Scientist: The target is an archaeal dihydroneopterin aldolase: MDIEDRYFKNISSRERVIFEGAITMGALFHQFVGTPVNSENAETLEKSIKEAMELQPCIEEVEVKIDRKMLEEAKSKFNYVSLNGDMLDIRVVSKYADKKAVLRMEYIEELKYPLMYVEDINE

The starting binder is a nanobody: QLQLVESGGGLVQAGGSLRLSCTASGSVLNMGWFRQGPGKEREFVAYILPELGITYYADSVKGRFTISRDNAKNTLYLQMNSLKSEDTAVYYCAAQTGPEIGEHVWGKGTRVTVSS

Structure prediction before any mutation:
């Protein structure tokens, strides 16, 4: 049984890299929102997320940065805060055949919103 | 209603070990352990994201405590080794019930007392 012929025959390589990048980006955001984080474990969490997500199909590279200033400003009398989208800066590079896509999630000050979008597609 | 039931607490001498358990009555996603010592505020101890295979810990327990989960039994564990008097606390199990749900459901806690 050929999985590509059965399930992906109807989409192009360009469509495939966008799909795989977007579903990976969504899964990363979806899984990590609410997890406890502080400035001392943020780097370990960034590396763990990067490594886990880079194992996904068609993912070439994942970079995750957690905003340390926002962690410190959100710091309370507890030794953690709940990770939210505002403090995440994520870059996912997906590749399939001769196509690459770069997907981003970043907080946009003008929008006051963590925007997910396709930054670039190389053909 | 989802319920989390902790067990395994008790009295132990410094340097000793205990294993805590937390059984969930329904579907949970991410889980962790928190604790509250006498006269102190509740603090994070350990957390597990089983779908990604990620675990992480507070610096104060790293290398001494191990979090794990048995999905078949819907049970979370905390293996606590090389216990210190400052580990004395009520230990709480907490769970996220679904994606993007930042709020945790909490257990009633299990008391751990470490004597010197």
């Amino acid at each position: 049984m050929d999985i590509e012929d059965r399930y992906f025959k109807n989409i192009s390589s360009r469509e495939r890299v966008i799909f795989e990048g977007a579903i990976t980006m969504g899964a990363l955001f979806h899984q990590f929102v609410g997890t406890p984080v502080n400035s001392e474990n943020a780097e370990t969490l960034e590396k763990s997320i990067k490594e886990a997500m880079e194992l996904q199909p068609c993912i070439e590279e994942v970079e995750v940065k957690i905003d340390r200033k926002m962690l410190e400003e959100a710091k309370s009398k507890f030794n953690y805060v709940s990770l939210n989208g505002d403090m995440l800066d994520i870059r996912v590079v997906s590749k399939y055949a001769d196509k690459k896509a770069v997907l981003r999630m970043e907080y946009i000050e003008e929008l006051k919103y963590p925007l997910m979008y396709v930054e670039d597609i190389n053909e | 209603q989802l319920q989390l039931v902790e067990s395994g607490g008790g009295l132990v001498q410094a340097g000793g070990s205990l294993r805590l358990s937390c059984t969930a009555s329904g579907s949970v996603l991410n889980m962790g352990w928190f604790r509250q010592g006498p006269g102190k505020e509740r603090e994070f101890v350990a957390y597990i994201l089983p779908e990604l295979g990620i675990t992480y810990y507070a610096d104060s327990v790293k290398g001494r405590f191990t979090i794990s989960r048995d999905n078949a039994k819907n049970t979370l564990y905390l293996q606590m080794n090389s216990l210190k008097s400052e580990d004395t606390a009520v230990y709480y199990c907490a769970a996220q019930t679904g994606p993007e749900i930042g709020e945790h459901v909490w257990g009633k806690g299990t008391r751990v007392t470490v004597s010197s």

Where do they meet?

Colleague: Numbering runs sequentially along each chain, with no antibody scheme. The site includes the target's helical Phe29 to Phe32, then Val33 and a strand from Gly34 to Pro36. Helical Asn41, Ser48 and Ala52 and a loop from Lys77 to Tyr80 also belong to it. All structures and binding outcomes here are predicted, not measured.

Scientist: Binder Tyr47 rests against target Thr35 and Pro36. What happens to binding in the Tyr47 to Ile mutant?

Colleague: It likely goes down sharply. No reliable bound arrangement emerges. A short, branched side chain probably cannot cover that strand as a flat ring does.

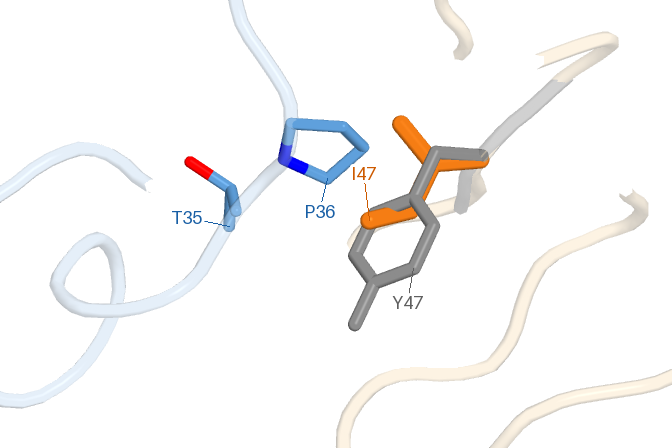
Binder Tyr47 to Ile, overlaid on the reference pose, with the old side chain gray, the new one orange, and target Thr35 and Pro36 blue. These views use one predicted model apiece and draw its polar contacts as dashes; a bond that most other predictions lack is treated as absent in the text.

Scientist: Say we engineer Tyr47 to Ser into the binder, at that same contact. Gain, loss, or no real change?

Colleague: A large predicted loss, with the binder's placement uncertain. Serine keeps a hydroxyl, but that seems no substitute for the ring.

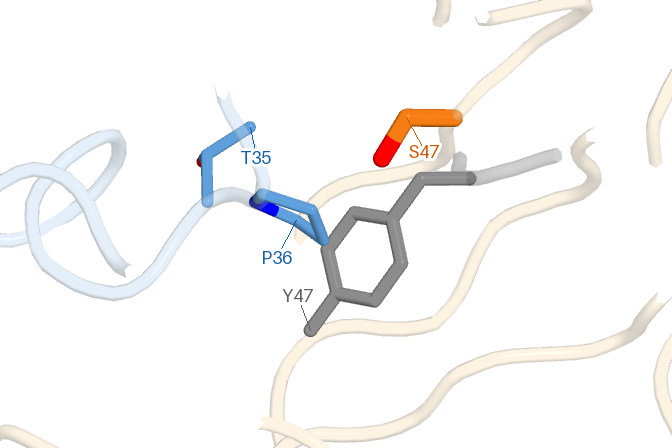
Binder Tyr47 to Ser, with target Thr35 and Pro36.

Scientist: Binder Gly102 only grazes target Gly34 and Ser82. Does the Gly102 to Glu mutant bind more tightly than the reference, our best design so far?

Colleague: No, about as tightly, by prediction. Glutamate lies against target Val33 and Gly34, while binder Glu51 and Tyr56 lose their packing with target Gln31 and Asn41, respectively. These changes may cancel. The starting design remains the reference.

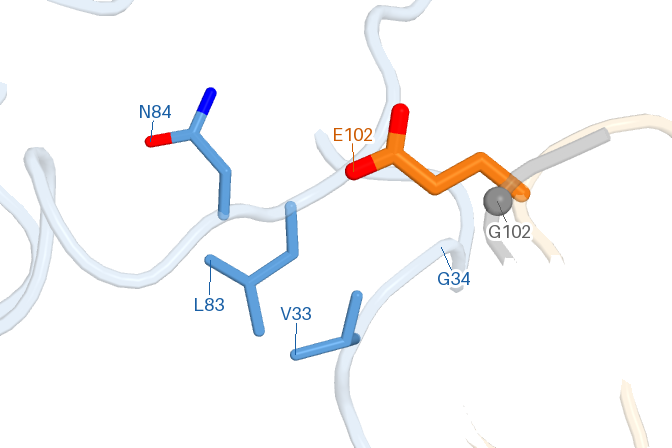
Binder Gly102 to Glu, with target Val33, Gly34, Leu83 and Asn84.

Scientist: How would you characterise the impact of binder Tyr47 to Met, replacing the ring over target Thr35 and Pro36?

Colleague: The bound state is predicted to be greatly destabilised, with no dependable geometry. Methionine is long and hydrophobic, so greasiness alone appears insufficient. Aromatic faces often stack well against proline.

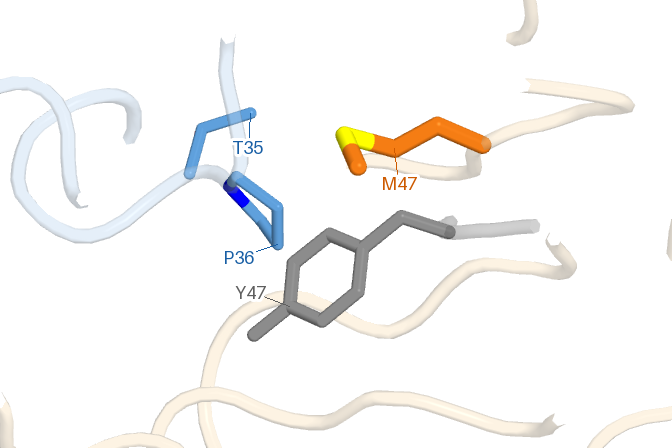
Binder Tyr47 to Met, with target Thr35 and Pro36.

Scientist: Binder Gly98 has no consistent contact with the target. Is binding better with Gly98 to Tyr?

Colleague: Yes, it is predicted to be better. The tyrosine meets target His30, as does binder Ile101, while binder Glu100 stops packing there and binder Gln96 stops packing against target Gly34. A ring plausibly offers histidine a broad surface that glycine lacks. This mutant becomes the reference.

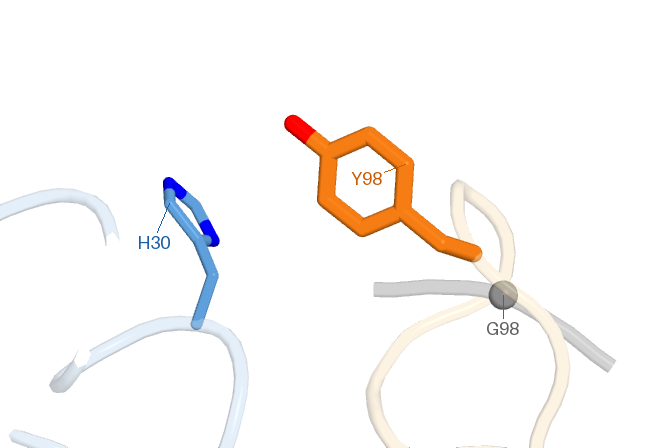
Binder Gly98 to Tyr, with target His30.

Scientist: Binder Leu29 brushes target Gln31, and binder Tyr47 covers target Thr35 and Pro36. What happens with Leu29 to Ser and Tyr47 to Leu together?

Colleague: Binding likely falls steeply, and the complex cannot be modelled with confidence. Losing the ring fits the earlier mutants, though the effects of these replacements cannot be separated.

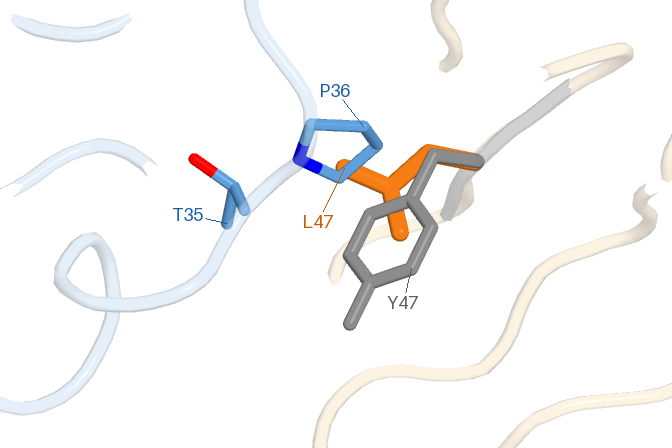
Binder Tyr47 to Leu, overlaid on the reference pose, with target Thr35 and Pro36.

Scientist: Binder Leu52 nestles against target Gln31, Phe32 and Ala52, while binder Gly102 skims target Val33 and Gly34. Say we introduce Leu52 to Asn and Gly102 to Trp. Gain, loss, or no real change?

Colleague: A large computed loss, leaving no trustworthy placement. Polar asparagine may suit that hydrophobic patch poorly, tryptophan may crowd its surroundings, or both.

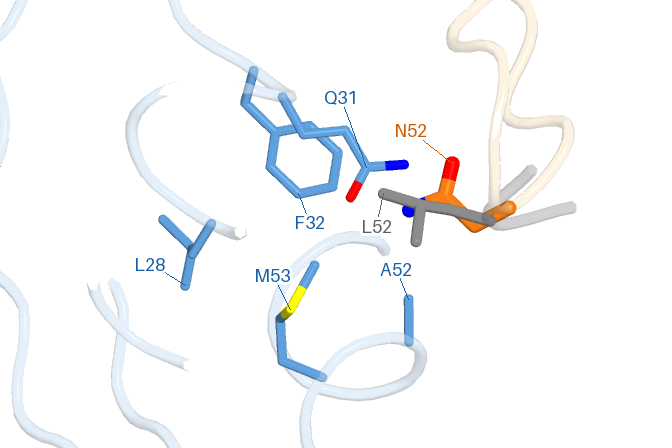
Binder Leu52 to Asn, with target Leu28, Gln31, Phe32, Ala52 and Met53.

Scientist: Binder Leu49 touches target Gln31, Phe32 and Thr35. Does the Leu49 to Ser mutant bind more tightly than the reference?

Colleague: No, far less tightly in the prediction. Serine touches and hydrogen-bonds to target Gln31 but leaves Phe32 and Thr35. The binder shifts: its Phe44 backbone bond moves from target Asn79 to Tyr80, and its Leu52 backbone gains a bond to target Gln31 while its Asn30 loses one. The new polar contacts apparently cannot repay the lost hydrophobic packing.

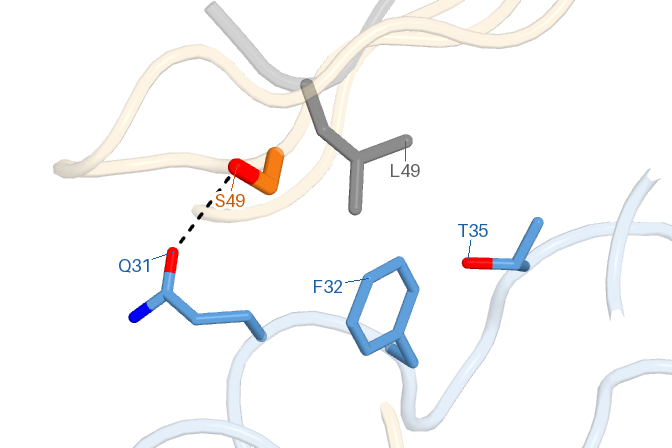
Binder Leu49 to Ser, with target Gln31, Phe32 and Thr35.

Scientist: Binder Leu52 contacts target Gln31, Phe32 and Ala52. Binder Tyr56 lies against target Pro36, Asn41 and Leu45, and hydrogen-bonds to that proline's backbone. How do Leu52 to Val and Tyr56 to Leu together affect the bound state?

Colleague: It is predicted to be stabilised. Valine keeps target Phe32, the new leucine only grazes target Thr35, Pro36 and Asn41, and binder His104 gains contact with target Gly34. Both replaced positions lose contacts, so the gain has no clear explanation, and neither replacement can take sole credit. Both join Tyr98 in the reference.

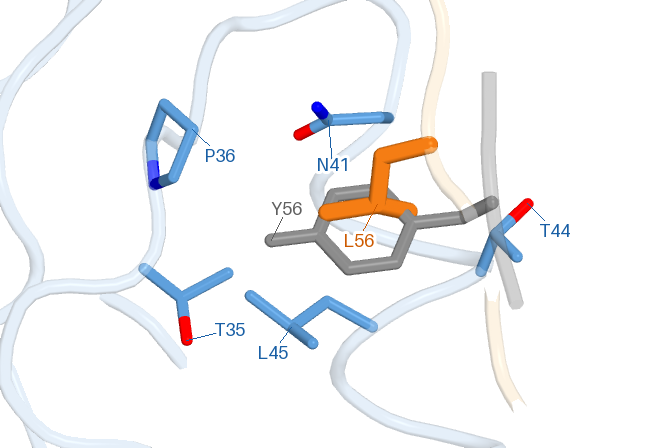
Binder Tyr56 to Leu, with target Thr35, Pro36, Asn41, Thr44 and Leu45.

Scientist: Binder Tyr47 still sits on target Thr35 and Pro36. Does this reference bind better with Tyr47 to Ile?

Colleague: No, it is expected to bind far worse, again without a credible bound arrangement. The apparent need for the ring survives the changes elsewhere.

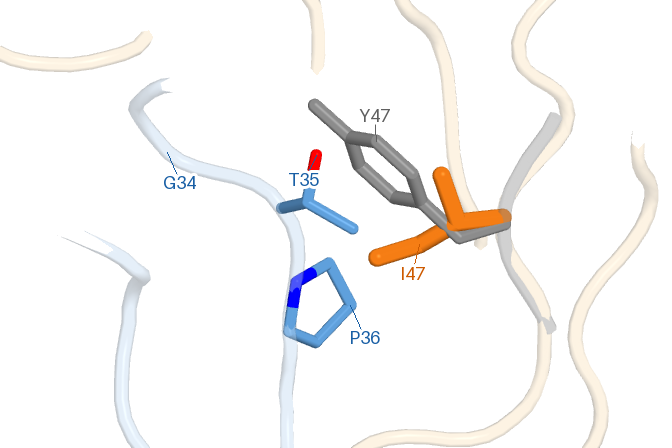
Binder Tyr47 to Ile, overlaid on the reference pose, with target Gly34, Thr35 and Pro36.

Scientist: Binder Leu49 now leans on target Phe32. What happens to binding in the Leu49 to Lys mutant?

Colleague: It likely goes down. Lysine hydrogen-bonds to target Thr35 and the Gln31 backbone, and rests against Thr35. However, it leaves Phe32, and binder Asn30 loses its own bond to that backbone. As with serine, polar bonds seem a poor trade for covering the phenylalanine.

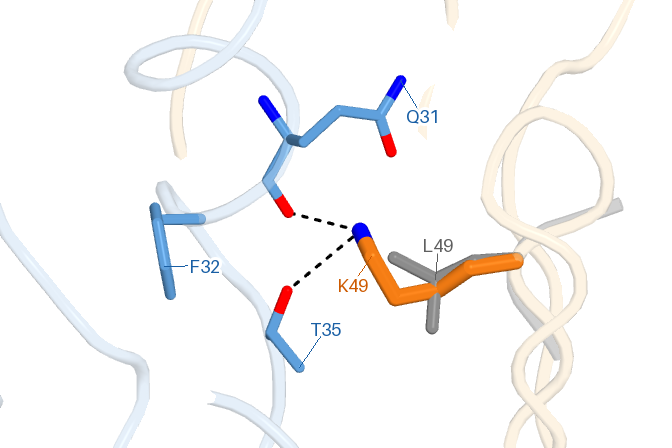
Binder Leu49 to Lys, with target Gln31, Phe32 and Thr35.

Scientist: Binder Pro99 makes no lasting target contact. Say we engineer in Pro99 to Tyr. Gain, loss, or no real change?

Colleague: A predicted gain. The tyrosine has no regular partner either, but binder Tyr98 gains a backbone hydrogen bond to target His30. Target Gln31 gains a bond from binder Asn30 and packing from binder Val52, while losing its bond to binder Glu51. The effect may be indirect, with the loop settling differently once freed from proline's constraint. The reference takes on this replacement.

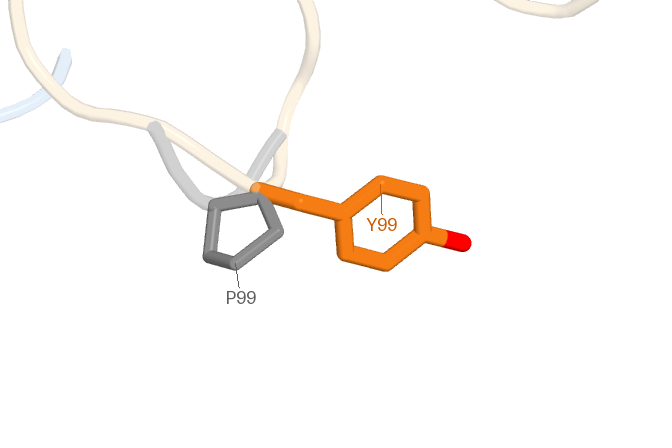
Binder Pro99 to Tyr, with no target residue near enough to draw.

Scientist: Back to binder Leu49, against target Phe32. Does the Leu49 to His mutant bind more tightly than the reference?

Colleague: No, predicted binding is much weaker, and the binder finds no convincing position. Histidine has bulk but is polar and flat, which again suggests that this spot prefers a nonpolar side chain.

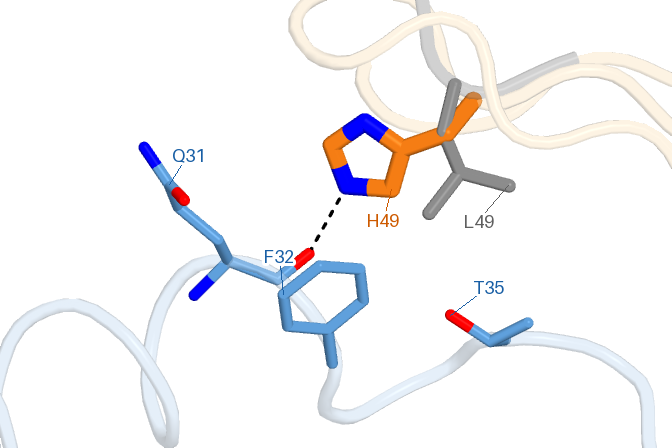
Binder Leu49 to His, with target Gln31, Phe32 and Thr35.

Scientist: Binder Asn30 hydrogen-bonds to the backbone and side chain of target Gln31. How would you characterise the impact of Asn30 to Gly?

Colleague: The modelled bound state is destabilised. Glycine holds no persistent contact, binder Val52 loses target Gln31, and binder Ile101 loses target Phe29. The amide probably helps keep the binder aligned on this helix.

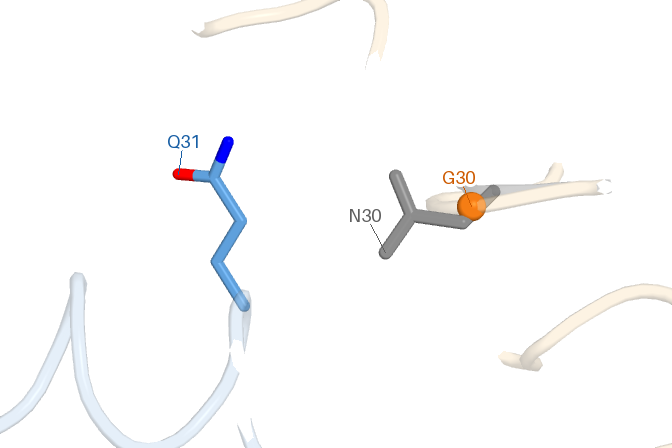
Binder Asn30 to Gly, with target Gln31.

Scientist: Binder Val52 fits against target Gln31, Phe32 and Ala52. Is binding better with Val52 to Gly?

Colleague: No, far worse, as computed. Those contacts vanish, and binder Ile101 and His104 lose target Phe29 and Gly34, respectively. New contacts, including a hydrogen bond from binder Glu51 to target Gln56, do not appear to compensate. The patch probably needs a nonpolar side chain to cover it.

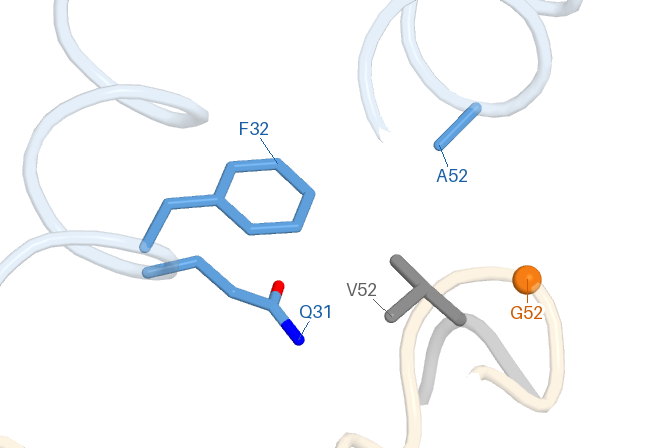
Binder Val52 to Gly, with target Gln31, Phe32 and Ala52.

Scientist: Binder Tyr47 meets target Thr35 and Pro36, and binder Ile101 meets target Phe29, His30 and Val33. What happens with Tyr47 to Val plus Ile101 to Met?

Colleague: Binding likely drops a long way, with no well-defined complex. Removing the tyrosine could account for that, so methionine's own effect remains unknown.

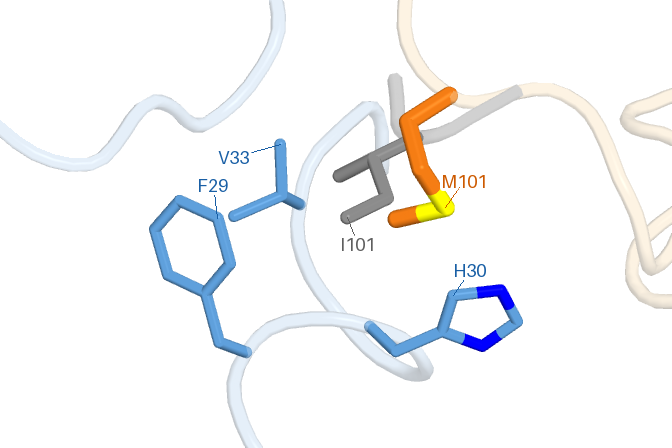
Binder Ile101 to Met, overlaid on the reference pose, with target Phe29, His30 and Val33.

Scientist: Which design comes out best overall?

Colleague: The one carrying Leu52 to Val, Tyr56 to Leu, Gly98 to Tyr and Pro99 to Tyr. Its interface is confidently modelled, and its predicted binding is far better than the starting design's.

Its sequence is: QLQLVESGGGLVQAGGSLRLSCTASGSVLNMGWFRQGPGKEREFVAYILPEVGITLYADSVKGRFTISRDNAKNTLYLQMNSLKSEDTAVYYCAAQTYYEIGEHVWGKGTRVTVSS

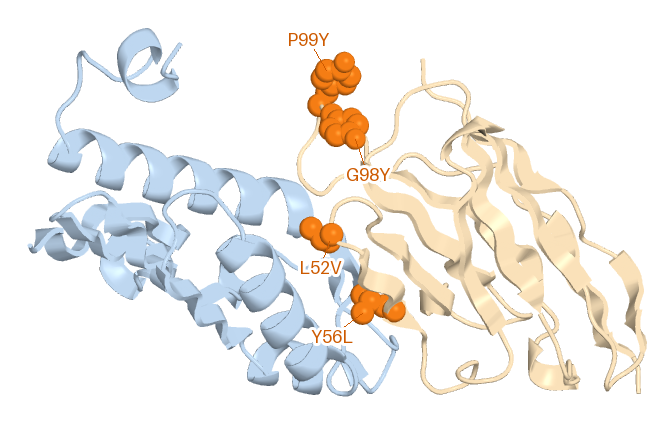
The whole final complex, with the target pale blue, the binder pale orange, and side chains that differ from the start as orange spheres.

Scientist: So what does this target want from a binder?

Colleague: The predictions favor tyrosine at binder position 47, over target Thr35 and Pro36, and aliphatic side chains at binder positions 49 and 52, here leucine and valine, against target Phe32. They favor binder Asn30 hydrogen-bonding to target Gln31, and binder Tyr98 beside target His30, with tyrosine preferred over proline at binder position 99.

Binder Phe34 and Phe44 also cover target Pro36 and Tyr80, and binder Ile101 covers target Phe29, His30 and Val33, though no mutant isolates their contributions. Binder position 56 can give up its hydrogen bond, at least alongside Val52, and position 102 tolerates glutamate in the starting design.

The predictions argue against losing the binder's ring at 47, putting polar or charged residues at 49, or cutting 30 or 52 back to glycine. Around target Phe32, they favor keeping hydrophobic contact over trading it for new hydrogen bonds.